Engineer: What is the target?

Analyst: It is CdiI, a ribonuclease toxin immunity protein from Roseateles chitosanitabidus, or possibly one domain of it. The site combines an acid-rich helical face with neighbouring loops.

Engineer: The target sequence is: MQIFPNVDSRVDEDWIVKEFFNYISEEDFVGCLSSIVNRDGCVLDEEYCLFPDLSPDGDFVGVKVGTFGNERIYSEAEFLVFLRAACGRYSEKHPEATVVISGLLSSMPWDASPGGLRSSCEF

The starting nanobody, numbered sequentially along its chain, is: EVQLVESGGGLVQTGDSLRLSCAASGSNVGDNSVAWFRQAPGKQRELVARVTRQDGLIYADFAKVRFTISRDTAKQTVYLQMSSLRPEDTAVYYCAVTVDYVQYWGQGTQVTVSS

Folding the sequences together gives this model.
């Protein structure tokens, strides 16, 4: 069972990011998550997640996600919703990864809160 | 050794339905991305629909209302259900499977929609 079931591009405007997370959950979830939280991006086969500072185009704001020649740019806040949901659902299916995933999420340098300039020490 | 054979094409009228079938051998359609493409005379080949290894369904904009892709792993067959056909759907329809980054194609089946 996929971590985001019933992905269908006809009825789900968020199908691209869901397909991306479904793919990496079967290939290398923790490795790809590590690259994403550090804003290095992740490219596996026909799937990718890119940030502006590493993209050849470099002229977008947010997170560019693609699959099979289709792409969409998500705001960081929208992307974080899907990232946290994916992590929760993956951890539920793979409880042995829970500590590593929690560590990666807590170390994440970016913050979607209004105002945006909070210290990482505010836990 | 991967072989794909399409069937179910033909001449139909505007508004009709057709189901295309693609019989696969030499690969497992459940373990690989499978897709339907079409090519009209004088046009580039274009994606119609794809089912990913993760069972994700991807449709081109022209297909998302009227066409449905599915696969039957027990029969090793991929289907394209087409409804409300229009003359602009006239094309050769191709089944494709991607195995280890190599894309294999069938011979195609002609669909002709008369007005």
């Amino acid at each position: 069972m996929q971590i985001f079931p019933n992905v269908d591009s006809r009825v789900d405007e968020d199908w691209i990011v869901k397909e991306f997370f479904n793919y990496i959950s079967e290939e290398d979830f923790v490795g790809c998550l590590s690259s994403i939280v550090n804003r290095d991006g992740c490219v596996l086969d026909e799937e990718y997640c890119l940030f502006p500072d590493l993209s050849p185009d470099g002229d977008f704001v947010g997170v560019k996600v693609g699959t099979f020649g289709n792409e969409r740019i998500y705001s960081e806040a929208e992307f974080l919703v899907f990232l946290r949901a994916a992590c929760g659902r993956y951890s539920e299916k793979h409880p042995e990864a829970t500590v590593v995933i929690s560590g990666l999420l807590s170390s994440m340098p970016w913050d979607a809160s209004p105002g945006g300039l909070r210290s990482s020490c505010e836990f | 050794e991967v072989q794909l054979v399409e069937s179910g094409g033909g001449l139909v009228q505007t508004g009709d339905s057709l189901r295309l079938s693609c019989a696969a051998s030499g690969s497992n359609v459940g373990d690989n991305s499978v897709a339907w493409f079409r090519q009209a005379p004088g046009k580039q080949r274009e994606l119609v629909a794809r089912v990913t290894r993760q069972d994700g369904l991807i449709y081109a904009d022209f297909a998302k209302v009227r066409f449905t892709i599915s696969r039957d792993t027990a029969k090793q067959t991929v289907y394209l259900q087409m409804s409300s056909l229009r003359p602009e759907d006239t094309a050769v329809y191709y089944c494709a499977v991607t195995v280890d980054y190599v894309q294999y194609w069938g011979q195609g089946t002609q669909v002709t929609v008369s007005s």

How do they meet?

Analyst: Mostly through the binder's CDR2, which lies against the target's V7 to R10 loop and helical residues from W15 to E27. CDR1 and CDR2 share target F68, and CDR3 reaches target D45. All structures and binding outcomes here are computed, and none has been measured.

Engineer: The first mutant has T to A at position 52 and I to P at position 58, both in CDR2. T52 hydrogen-bonds to target E19 and touches F68, while I58 rests on target W15 and F68. What are they likely to do to binding?

Analyst: Likely diminish it greatly. No reliable complex emerges. Alanine lacks the hydroxyl and proline may distort the backbone, but either could be responsible.

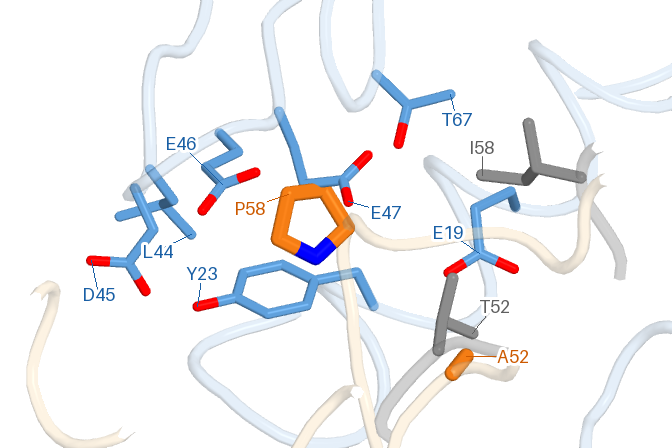
T52A and I58P are overlaid on the earlier pose near target E19, Y23 and D45, with old side chains gray, new ones orange and target residues blue. Each close-up shows one of several predicted models, with close polar atoms joined by dashes; a bond that most other predictions lack is treated as absent in the text.

Engineer: Take G to Q at position 56 with I to Q at position 58. G56, also in CDR2, grazes target V7 and E19, and I58 meets target W15 and F68. What is the impact on binding strength?

Analyst: Predicted strength falls sharply, and the binder has no dependable placement. Glutamine may crowd position 56 or be too polar for the aromatic neighbours of 58.

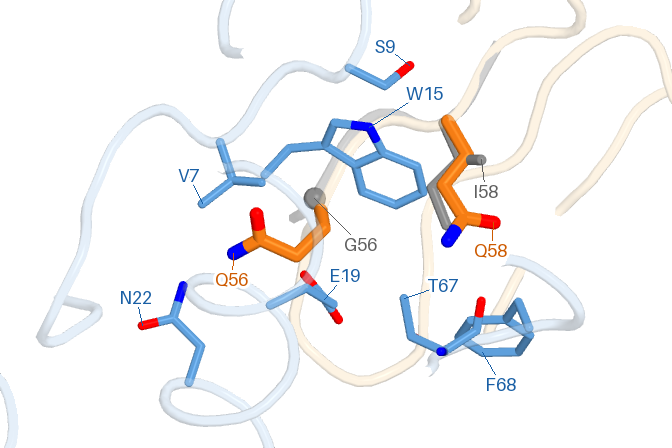
G56Q and I58Q are overlaid on the earlier pose near target V7, W15, E19 and F68.

Engineer: Try G to A at position 56, beside target V7 and E19, with Y to K at position 101 in CDR3. Y101 touches and hydrogen-bonds to target D45. Does that favour or disfavour binding?

Analyst: It favours predicted binding, and this becomes the running best. A56 settles against V7 and E19, and K101 forms a salt bridge with D45. A methyl filling a small gap and a positive charge meeting an acid could both help.

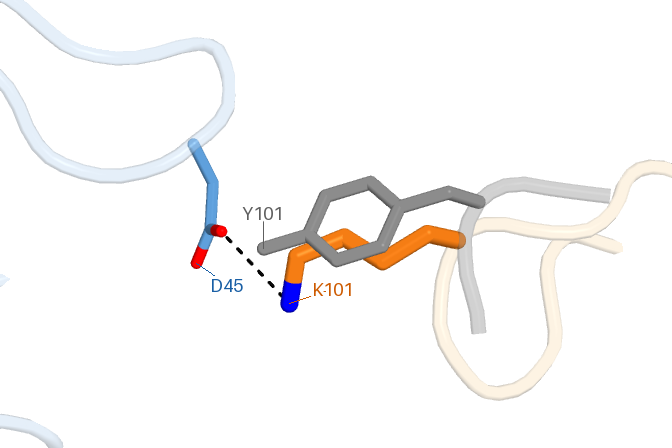
Y101K is shown beside target D45.

Engineer: In CDR2, R53 forms a salt bridge with target E27, and L57 touches target D8 while pairing its backbone with V7 and S9. What would you expect from R to Y at position 53 with L to I at position 57?

Analyst: Expect much weaker binding, with no trustworthy pose. Tyrosine gives up the charge pair, and isoleucine's branching near the backbone might disturb the pairing. Their effects can't be separated.

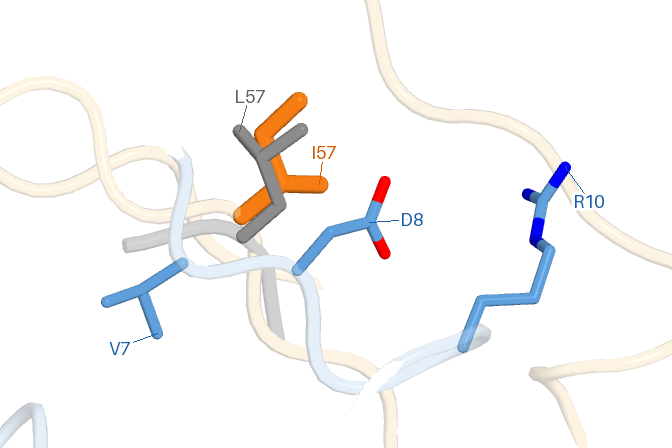
L57I is shown with target V7, D8 and R10.

Engineer: Now N to Y at position 32 in CDR1, and Q to S at position 54 in CDR2. N32 has no lasting contact. Q54 touches target Q2, N22 and Y23 and hydrogen-bonds to E26. Does this raise binding?

Analyst: It does in the prediction, so both mutations join the running best. Y32 makes no lasting contact either, while S54 touches N22 and hydrogen-bonds to Y23's backbone. Binder R53 gains contact with Y23, and binder F67 gains a backbone hydrogen bond to target R10, though K101 loses its salt bridge. The loop may sit more comfortably, but an indirect contribution from Y32 is possible.

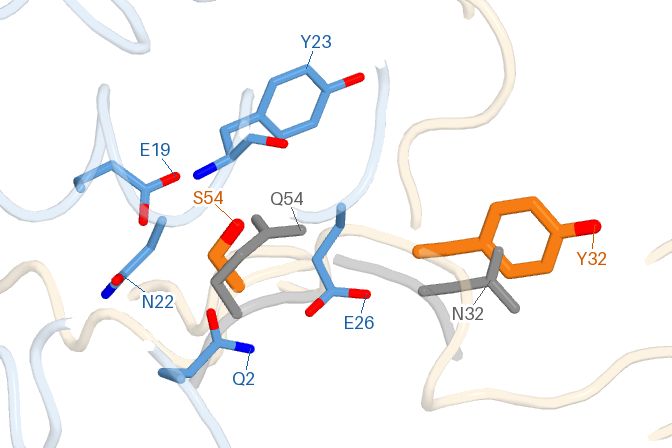
Q54S and N32Y are shown with target Q2, N22, Y23 and E26.

Engineer: S33 in CDR1 rests against target F68. What is S to K at position 33 likely to do?

Analyst: Likely diminish binding severely, leaving no convincing complex. This mutation stands alone, so the loss belongs to it. A long, charged side chain probably fits poorly against that ring, despite the acids nearby.

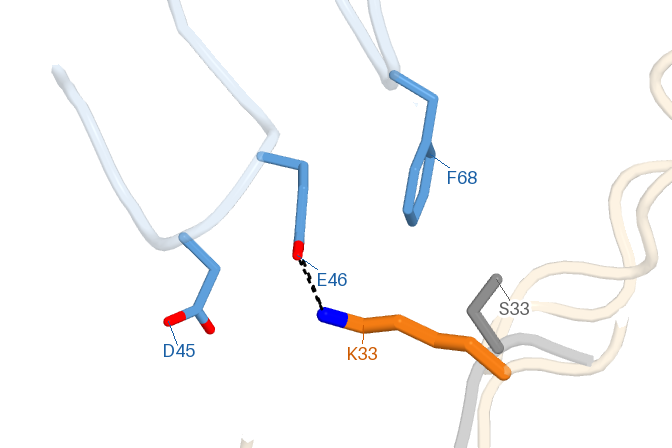
S33K is shown with target D45, E46 and F68.

Engineer: Y59 in CDR2 lies against target R10 and hydrogen-bonds through its backbone to S9. How does Y to N at position 59 affect binding strength?

Analyst: Predicted strength decreases. N59 keeps both interactions, but binder F67 loses its backbone bond to R10. The broad tyrosine ring may support that arginine better than a small amide does.

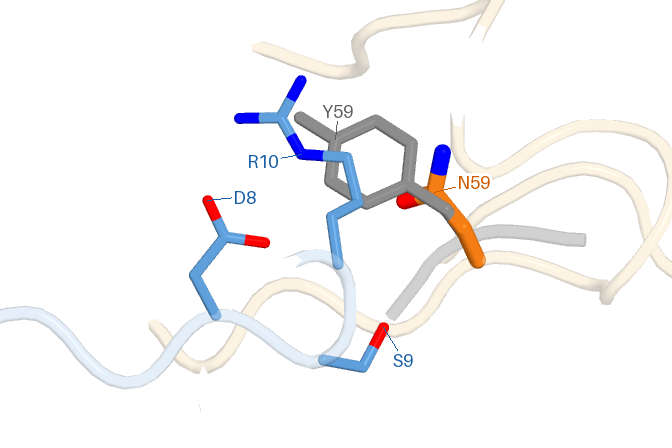
Y59N is shown with target D8, S9 and R10.

Engineer: Consider R to A at position 50 with S to P at position 54. R50 in CDR2 leans on target F68, while S54 touches target N22 and bonds to Y23's backbone. Favourable or unfavourable?

Analyst: Strongly unfavourable to predicted binding, with no credible pose. Alanine may leave F68 uncovered, and proline removes a hydroxyl while constraining the loop. Either might suffice.

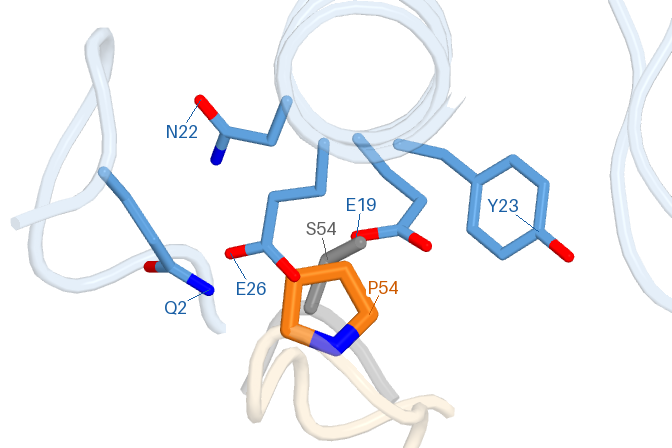
S54P is shown with target N22, Y23 and E26.

Engineer: What would you expect from I to Y at position 58 with Y to F at position 59? I58 contacts target W15 and F68, and Y59 contacts target S9 and R10.

Analyst: Expect far weaker binding, and the placement becomes uncertain. Tyrosine may be too bulky beside W15, though losing the hydroxyl at 59 could also matter.

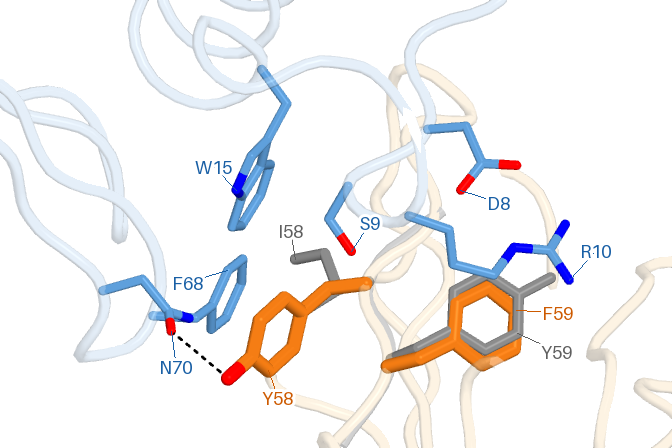
I58Y and Y59F are shown with target S9, R10, W15 and F68.

Engineer: Take T to I at position 52 and S to T at position 54. T52 bonds to target E19 and touches F68, and S54 meets target N22 and Y23. Does that raise binding?

Analyst: It doesn't; predicted binding is about flat, so the running best stands. I52 still touches E19 and F68 without the hydrogen bond. T54 now bonds to E19 and touches N22 and Y23, so one hydroxyl may be standing in for the other.

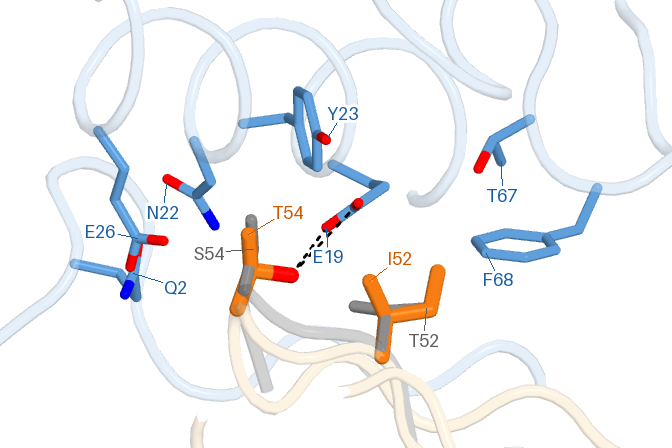
S54T and T52I are shown with target E19, N22, Y23 and F68.

Engineer: What are S to R at position 54 and I to L at position 58 likely to do? S54 sits against target N22 and Y23, and I58 against target W15 and F68.

Analyst: Likely diminish binding greatly. R54 touches Q2, N22 and Y23 and forms salt bridges with E19 and E26. Binder R53 also pairs with E26, and L58 keeps its aromatic partners. However, binder S33, T52 and R53 lose their packing against F68, E19 and Y23 respectively. Either mutation may shift the binder, and the added salt bridges don't compensate.

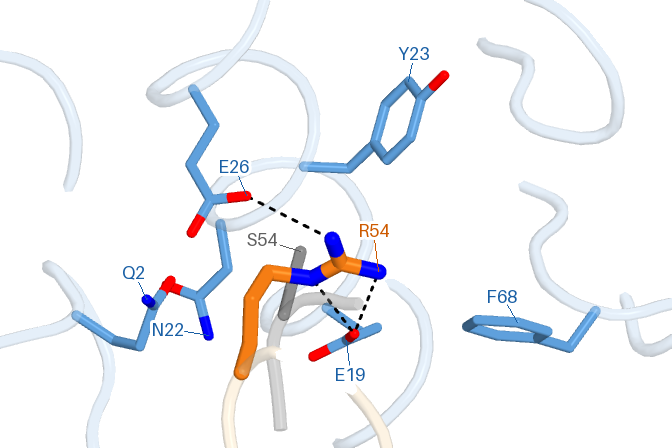
S54R is shown with target E19, N22, Y23 and E26.

Engineer: D100 in CDR3 has no persistent target contact. What is the impact of D to G at position 100?

Analyst: Predicted binding strength increases, and G100 enters the running best. It only brushes target D45 and E46, and binder F67 loses its bond to R10. Removing a negative charge near those acids probably relieves repulsion, although glycine's flexibility could help too.

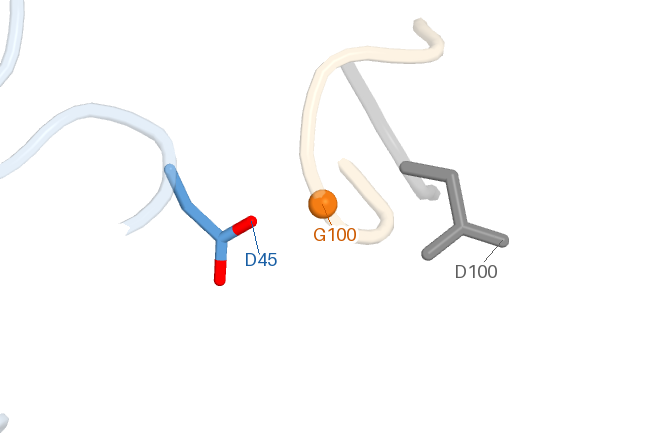
D100G is shown beside target D45.

Engineer: In this running best, S54 touches target N22 and I58 touches target W15. Do S to E at position 54 and I to V at position 58 favour or disfavour binding?

Analyst: They favour it in the model, and both are carried forward. E54 spreads across Q2, E19, N22 and Y23, while V58 stays on W15. Binder T52 loses contact with F68, and L57 loses a backbone bond to S9. Wider packing may help, but E54 lies near the like-charged E19, so the contacts don't fully explain the gain.

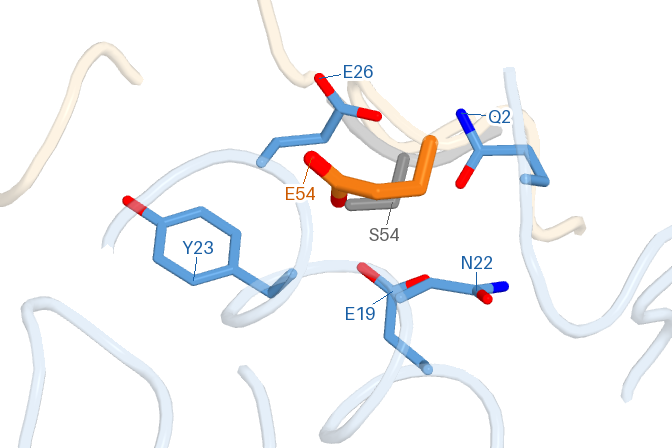
S54E is shown with target Q2, E19, N22 and Y23.

Engineer: What would you expect from Y to H at position 59 with G to V at position 100? Y59 meets target S9 and R10, and G100 skims target Y23, D45 and E46.

Analyst: Expect much weaker binding. H59 keeps the old contacts, but V100 makes no stable ones. Binder T52 regains F68, L57 regains its S9 bond, and T68 bonds to target R10, while binder S33 and T98 both leave F68. Valine may reshape CDR3, or histidine may support R10 less well.

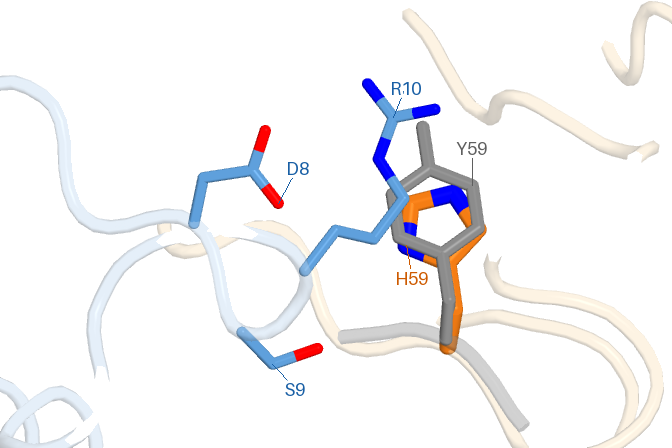
Y59H is shown with target D8, S9 and R10.

Engineer: Y59 still contacts target S9 and R10. Does Y to N at position 59 raise binding in the present running best?

Analyst: It doesn't; it lowers predicted binding steeply, and this time no reliable pose remains. The same mutation costs more here, suggesting that this design leans harder on the tyrosine.

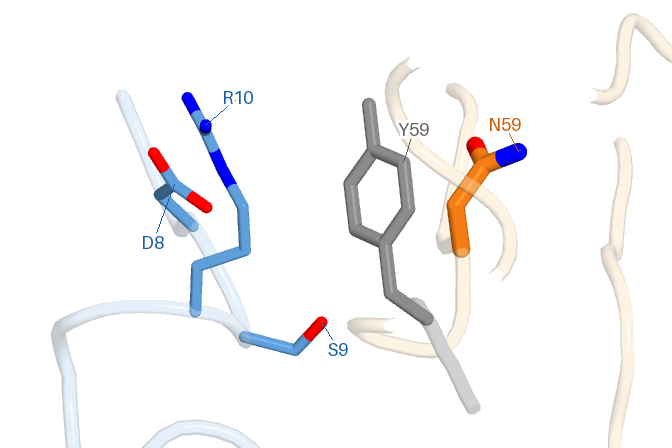
Y59N is shown in this design with target D8, S9 and R10.

Engineer: What are E to S at position 54 and K to Y at position 101 likely to do? E54 touches target Q2, E19, N22 and Y23, and K101 touches target D45.

Analyst: Likely diminish binding. S54 reaches only N22, and Y101 has no consistent contact. Lost packing and lost positive charge are both plausible causes.

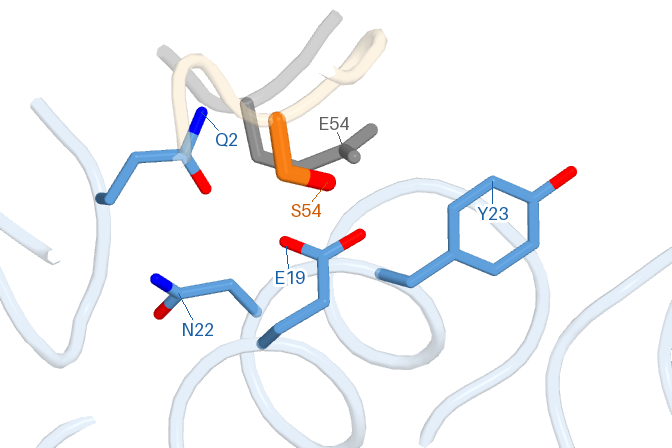
E54S is shown with target Q2, E19, N22 and Y23.

Engineer: Which design is best overall?

Analyst: The one carrying Y32, E54, A56, V58, G100 and K101. It has a confidently modelled interface and is predicted to bind far better than the start.

Its sequence is: EVQLVESGGGLVQTGDSLRLSCAASGSNVGDYSVAWFRQAPGKQRELVARVTREDALVYADFAKVRFTISRDTAKQTVYLQMSSLRPEDTAVYYCAVTVGKVQYWGQGTQVTVSS

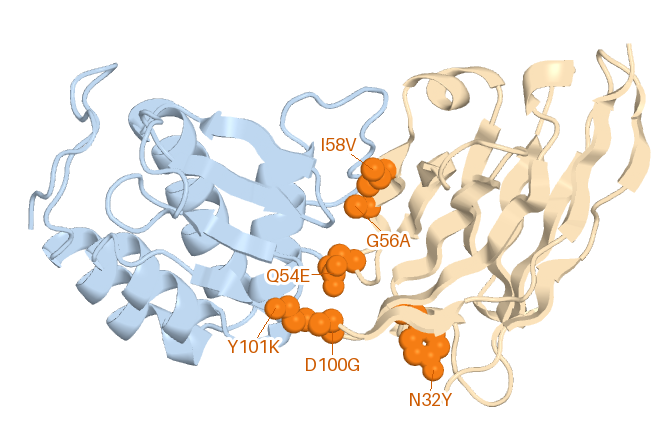
The final complex shows the target in pale blue, the binder in pale orange and side chains differing from the start as orange spheres.

Engineer: What does this target want from a binder?

Analyst: The predictions favour a CDR2 that pairs the backbone of L57 and Y59 with the target's V7 to S9 stretch, with tyrosine at 59 against target R10. They favour small residues at 33, by target F68, and at 56, by V7 and E19, and a compact hydrophobic one at 58, by W15. The best design also keeps R50 on F68, T52 bonded to E19 and R53 paired with E27. Position 54 accepts serine, threonine or glutamate against the helix. Near target D45, the predictions favour glycine over aspartate at 100, and probably lysine at 101.

They argue most directly against lysine at 33 and asparagine at 59. Proline in CDR2, large or polar residues at 58 and arginine at 54 also look unfavourable, though each appears only alongside another mutation. An acidic surface alone is no reason to add positive charge where it may not fit.